Student: The target is a thioesterase domain-containing protein from Gammaproteobacteria, with this sequence: MALDLEELHRFVNTVLKANDGDHFTTLGIRSEYVELHRVGMSMPYSDALIGDPDTGVIHGGAITALLDSCCGFAAATALDDLAMVPTIDLRIDYMRAATPSLTVYADAEVYRVSESVIFTRAIAHHGDAGQAIAAAVGNFFRMELALFTDMRREFRAAQKLKQSGQKSRGSDNE

The starting binder is a nanobody: QVQLQESGGGLVQAGGSLRLSCAASGSVSSLYAPGWYRQAPGKQREFVAISGGGNSDYAGSVKGRFTISRDNAKNTVYLQMNSLEPEDTAVYYCNVYKFFRSYWGQGTQVTVSA

The two are predicted to dock like this:
Amino acid sequence: MALDLEELHRFVNTVLKANDGDHFTTLGIRSEYVELHRVGMSMPYSDALIGDPDTGVIHGGAITALLDSCCGFAAATALDDLAMVPTIDLRIDYMRAATPSLTVYADAEVYRVSESVIFTRAIAHHGDAGQAIAAAVGNFFRMELALFTDMRREFRAAQKLKQSGQKSRGSDNE
Amino acid sequence: QVQLQESGGGLVQAGGSLRLSCAASGSVSSLYAPGWYRQAPGKQREFVAISGGGNSDYAGSVKGRFTISRDNAKNTVYLQMNSLEPEDTAVYYCNVYKFFRSYWGQGTQVTVSA
């Protein structure tokens, strides 16, 4: 694998933030770690996530979005370059409600890579595997779409501009 | 693979303070969502605190009295326990979650006398 996992981590975090005002920004999903075939993410509790105002229980759609993102990000580590891969399917067993006020963590791993499909599994939890909130199996196309190629180009162009500005400012002003 | 060693437990009077430490070794590239749990005699293990991604979450019963912190360079997580009450008496366990597994330490006894 020639993929730069640190670059991938920055790319995914950039994509998560670039959707300001979208459900990703509202959800507050963050990447915690990126390793080959394994990704951890978190979703801190906020009022925006509440599905049941009487109990404070998080909307089930937020858990779905977290697991889909985590699985897709894990699948992306199986590619040769930066890309986001389209979901073929995602199956979720919702086992219990997330505890209000607690951060939801998700861990995903790739368990099989075929010619055209990347197979993943994930769980959502509060830090104890015996108390999982939900479990997911997600399958992804092992091919990038043209849309994601453009996103990679824009990301790398923006990174070069930040590096040029940082070098110019740092070397002259110190 | 992952080994966790707690320390810092002991006997303390109500109102006192203790600081627990948990050192992680083995196949740990970084601490992911390290936490503290406790088990009093005859009770199930219960959540105390967890630290992840710049957030810290606490059980309601310890919020404001306990503080979790970590030193990623040393692969160590801490629990500062202030204003201890007899109900805090328990064996305290460090936990690290990684790759669909929870790793637990052997525990350290905290006893709070009235």

Where does it sit?

Tutor: Across several target strands and their neighbouring loops, where hydrophobic side chains lie among charged ones, many acidic. Every structure and outcome here is computed, with nothing measured in an assay. Residues are numbered sequentially along each chain, without an antibody scheme.

Student: What does Y58W in the binder's CDR2 do?

Tutor: The mutant ranks about the same, so the starting design remains the incumbent, our best so far. Either ring only grazes target L102.

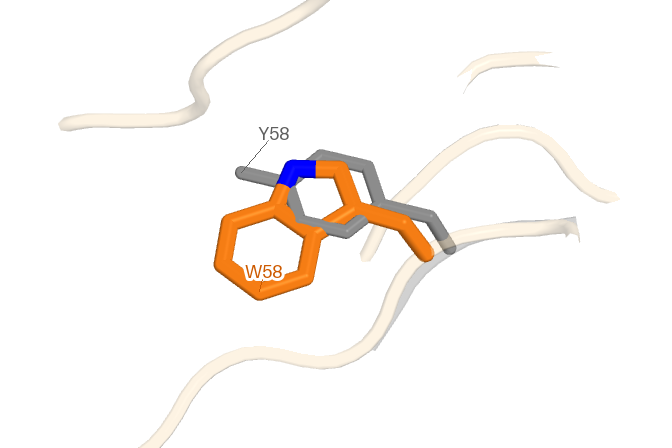
Binder mutation Y58W, old side chain gray and new orange; target residues, blue in other close-ups, are too distant to appear. In every panel, a dashed line is a polar contact in that particular model; the description keeps to bonds found in a majority of the models.

Student: And Y97D, in CDR3?

Tutor: It is predicted to bind far worse and is dropped. The tyrosine rests against target D107, I123, H125, G127 and A129, whereas the mutant cannot be placed reliably. A negative charge may be unwelcome near target D107 and D128.

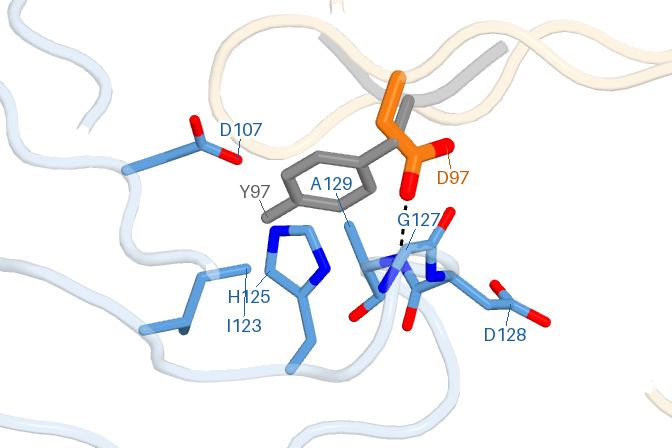
Y97D, with target D107, I123, H125 and D128.

Student: What about Y32W in CDR1 together with N95Q in CDR3?

Tutor: That mutant ranks better and becomes the incumbent. Binder W32 keeps the tyrosine's contacts with target E32, Y33, Y105 and D107, including the hydrogen bond to D107, and also reaches G40. Either amide at binder position 95 only brushes target G127. The larger ring may fill the surface better, but neither mutation can be credited alone.

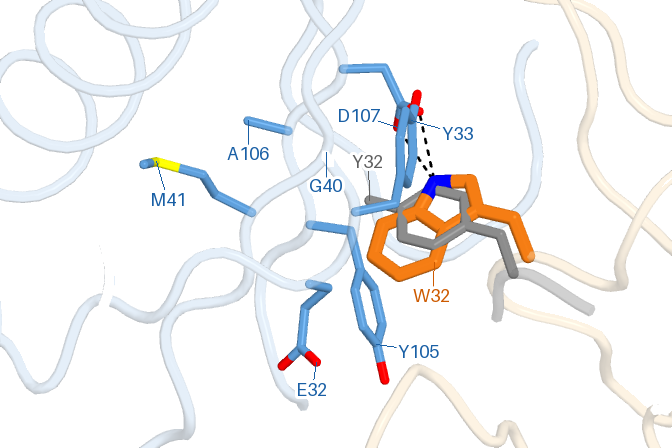
Y32W, with target E32, Y33, G40, Y105 and D107.

Student: How does Y97N fare?

Tutor: The predicted effect is positive, and it is carried forward. Asparagine gives up the ring's contacts with target D107, I123 and H125, but stays against A129 and hydrogen-bonds to the backbone of G127 and A129. Nearby, binder S102 gains a bond to target D128. Since aspartate is almost the same shape, the neutral amide's ability to donate hydrogen bonds probably matters.

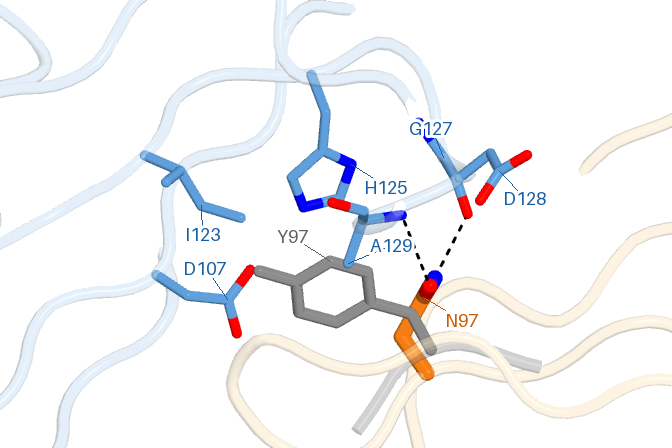
Y97N, with target H125, G127, D128 and A129.

Student: What happens with F100S, also in CDR3?

Tutor: It is a poorer predicted binder, so F100 stays. Phenylalanine lies against target D107, R121, A122 and I123, while serine reaches only I123, presumably leaving the patch poorly covered.

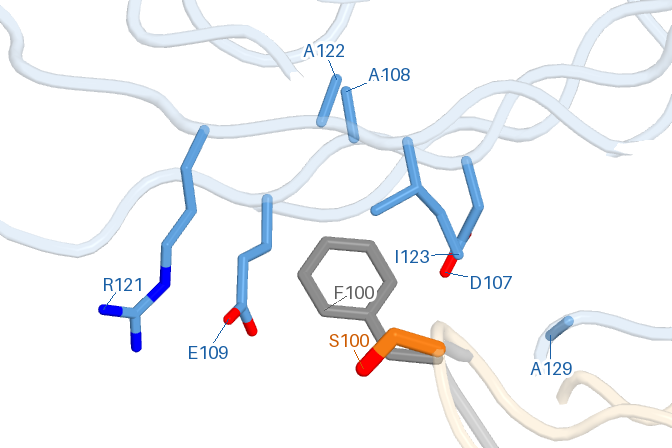
F100S, with target D107, R121, A122 and I123.

Student: And G54D in CDR2 with S102V in CDR3?

Tutor: The pair is far less likely to bind, by the model, and is discarded. No dependable pose emerges. In the incumbent, binder G54 skims target R30, while binder S102 hydrogen-bonds to target D128 and the backbone of A129 and G130. Valine lacks serine's hydroxyl, and aspartate adds charge and restricts the backbone. Either could be responsible.

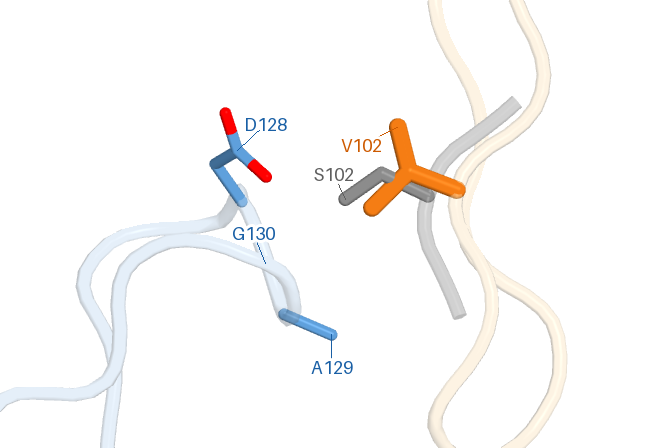
S102V, with target D128, A129 and G130.

Student: What does F99Y do in CDR3?

Tutor: It is predicted to bind better, making it the new incumbent. Phenylalanine touches only target R38. Tyrosine also meets target Y33 and E35 and hydrogen-bonds to E35, although binder S30 loses its own bond to that residue. The added hydroxyl plausibly suits the carboxylate while the ring stays against the arginine.

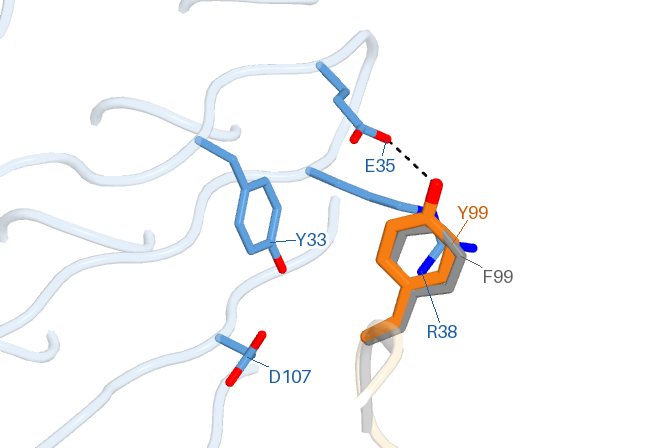
F99Y, with target Y33, E35 and R38.

Student: Suppose W32Y and Q95N restore the starting residues there?

Tutor: The ranking is essentially unchanged, and the incumbent keeps W32 and Q95. Tyrosine loses target G40, but retains the bond to D107 and adds one to the A106 backbone. Asparagine loses the bond that Q95 by now makes to the backbone of target G127. The pair's earlier advantage therefore seems to depend on the surrounding residues.

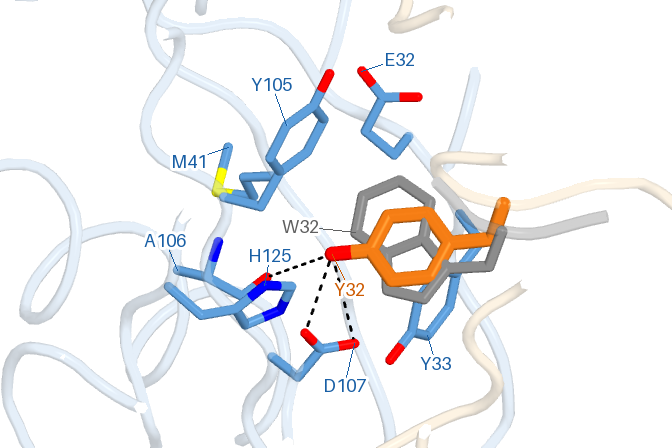
W32Y, with target Y33, Y105, A106 and D107.

Student: How about A33Y in CDR1 plus R101W in CDR3?

Tutor: This mutant ranks worse, and neither mutation is kept. Binder A33 touches target Y105. The tyrosine replacing it also reaches target E32 and H125 and bonds to D107, but binder W32 loses its own D107 bond and its contacts with target G40 and Y105. The adjacent rings may compete for space. However, R101W also removes a faint contact with target A129, so the cause is unsettled.

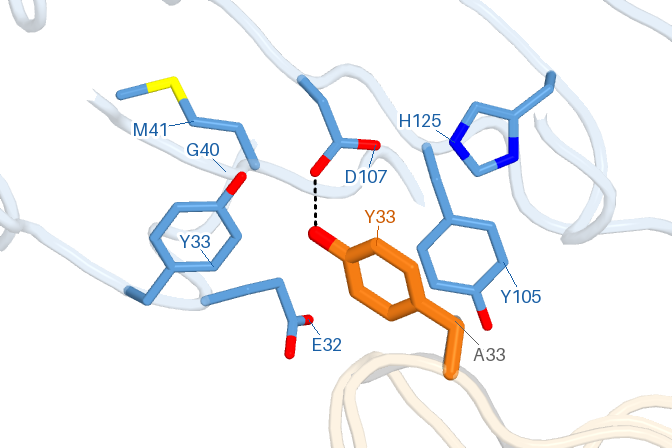
A33Y, with target E32, Y105, D107 and H125.

Student: What follows from Q95E?

Tutor: The predicted effect is strongly negative, so Q95 remains. Glutamine hydrogen-bonds to the backbone of target G127, whereas the glutamate mutant finds no convincing placement. Glutamate cannot donate a hydrogen bond and would sit near target D128, likely repeating the problem with Y97D.

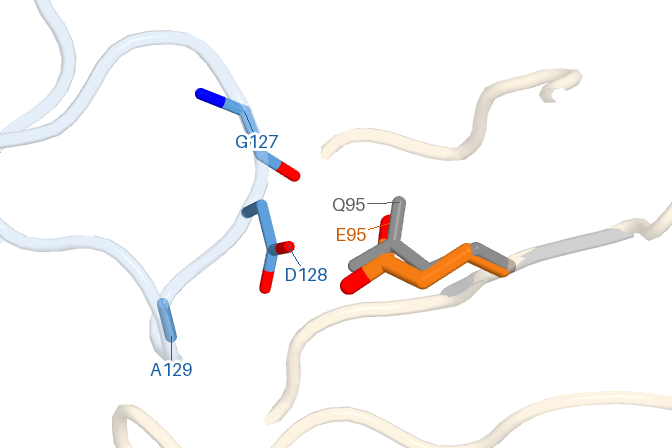
Q95E laid onto the incumbent's pose, with target G127, D128 and A129.

Student: And F100Y?

Tutor: It is less likely to bind, by the model, and is set aside. In this incumbent, F100 contacts target D107, A108, E109, R121, A122 and I123. Tyrosine gains bonds to the backbone of R121 and A122 but loses D107 and A108. Satisfying the hydroxyl apparently shifts the ring from a better position.

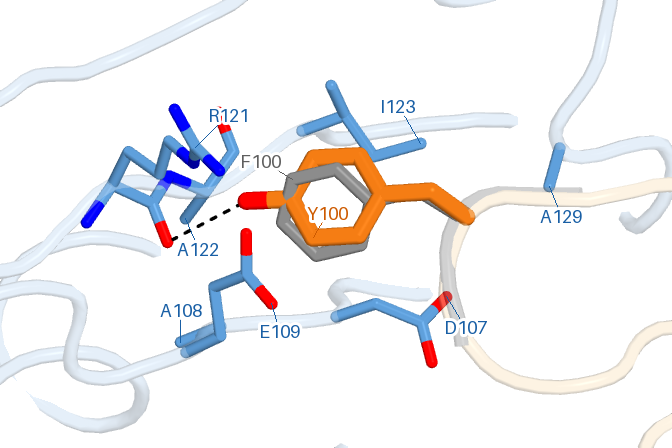
F100Y, with target D107, A108, R121 and A122.

Student: What about F100V?

Tutor: It ranks worse, leaving F100 in place. Of the ring's partners, valine retains only target I123, as serine does. Hydrophobicity alone seems insufficient without the ring's reach.

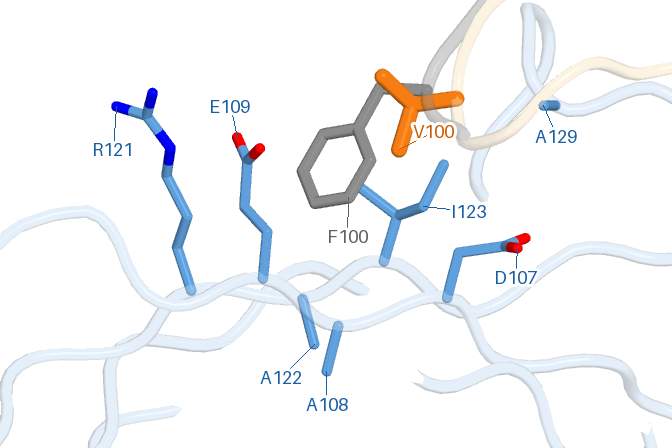
F100V, with target D107, E109, R121 and I123.

Student: How does W32D do in CDR1?

Tutor: It is a far poorer predicted binder, with no trustworthy pose, so W32 stays. The mutation removes a ring lying against target Y33, G40 and Y105 and would put a carboxylate near E32 and D107. Lost packing and repulsion probably both contribute.

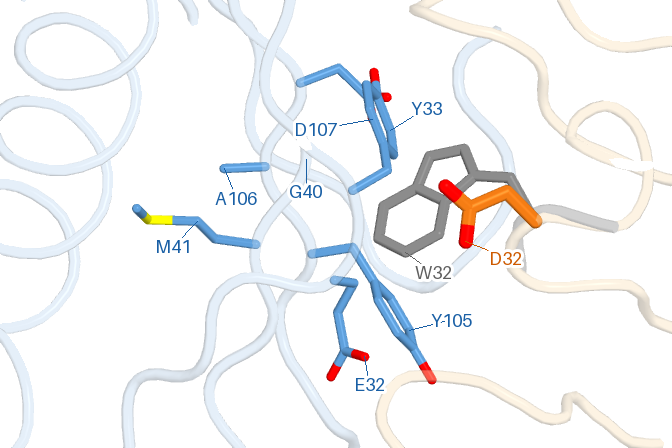
W32D laid onto the incumbent's pose, with target E32, Y33, Y105 and D107.

Student: And G52V, in CDR2?

Tutor: The predicted effect is neutral, and glycine is retained. Glycine scarcely reaches target Y105, while valine settles against it and E32. Among other shifts, binder A33, N55 and D57 lose interactions with target Y105, T103 and L102 respectively, so gains and losses may cancel.

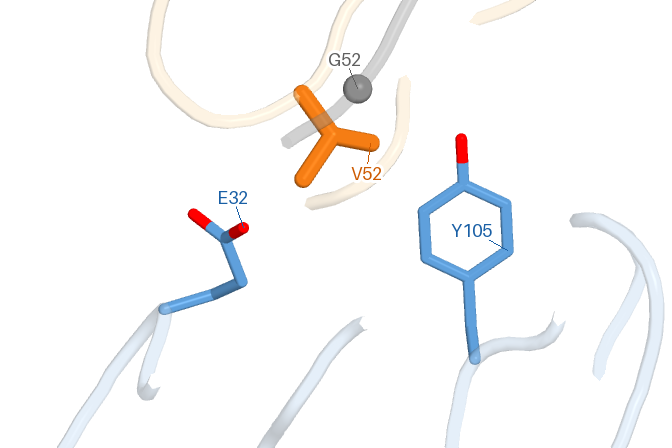
G52V, with target E32 and Y105.

Student: What about W32A combined with Q95N?

Tutor: That mutant is predicted to bind worse, and the incumbent stands. Alanine keeps only target Y33 of the tryptophan's partners, while binder N95 still bonds to the backbone of target G127. Because Q95N is tolerated alongside tyrosine at binder position 32, the missing ring is the likely cause.

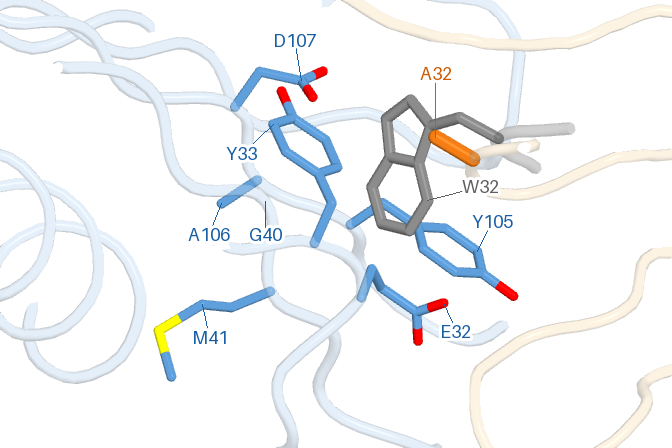
W32A, with target Y33, G40, Y105 and D107.

Student: What does R101V do in CDR3?

Tutor: It ranks level with the incumbent and is not adopted. Both side chains make only glancing contact with target A129, suggesting that this position contributes little.

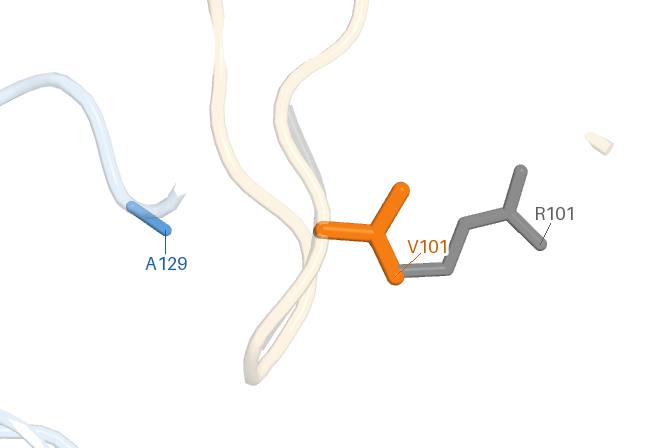
R101V, with target A129.

Student: Which design is best overall?

Tutor: The one carrying Y32W, N95Q, Y97N and F99Y. It ranks far better than the start, with moderate confidence in its predicted interface. Its sequence is: QVQLQESGGGLVQAGGSLRLSCAASGSVSSLWAPGWYRQAPGKQREFVAISGGGNSDYAGSVKGRFTISRDNAKNTVYLQMNSLEPEDTAVYYCQVNKYFRSYWGQGTQVTVSA

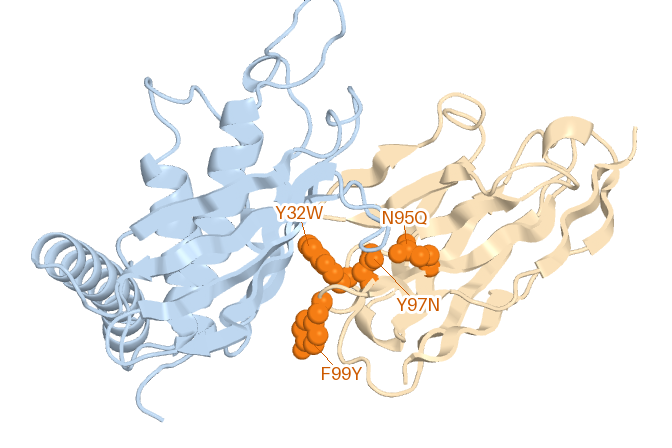
The whole final complex, target pale blue and binder pale orange, with side chains that differ from the start as orange spheres.

Student: So what does this target want from a binder?

Tutor: The predictions favor aromatic rings over the strands. Binder position 32 suits tryptophan or tyrosine, covering target Y33 and Y105 while bonding to D107. Position 99 prefers tyrosine, which bonds to target E35. Position 100 prefers phenylalanine against the patch around target A108 and I123, so the same added hydroxyl helps at one position and hurts at the next.

Along the target loop from G127 to G130, they favor neutral hydrogen-bonding side chains: asparagine at binder position 97, glutamine or asparagine at 95, and possibly serine at 102, which is never changed alone. Binder A33, F47, I50, N55 and D57 complete the interface around target L102, T103 and Y105, though their individual importance is untested.

The predictions argue against small side chains at binder positions 32 and 100 and, tentatively, against bulk at 33. Most clearly, they disfavor acidic residues at 32, 95 and 97, close to the target's own carboxylates.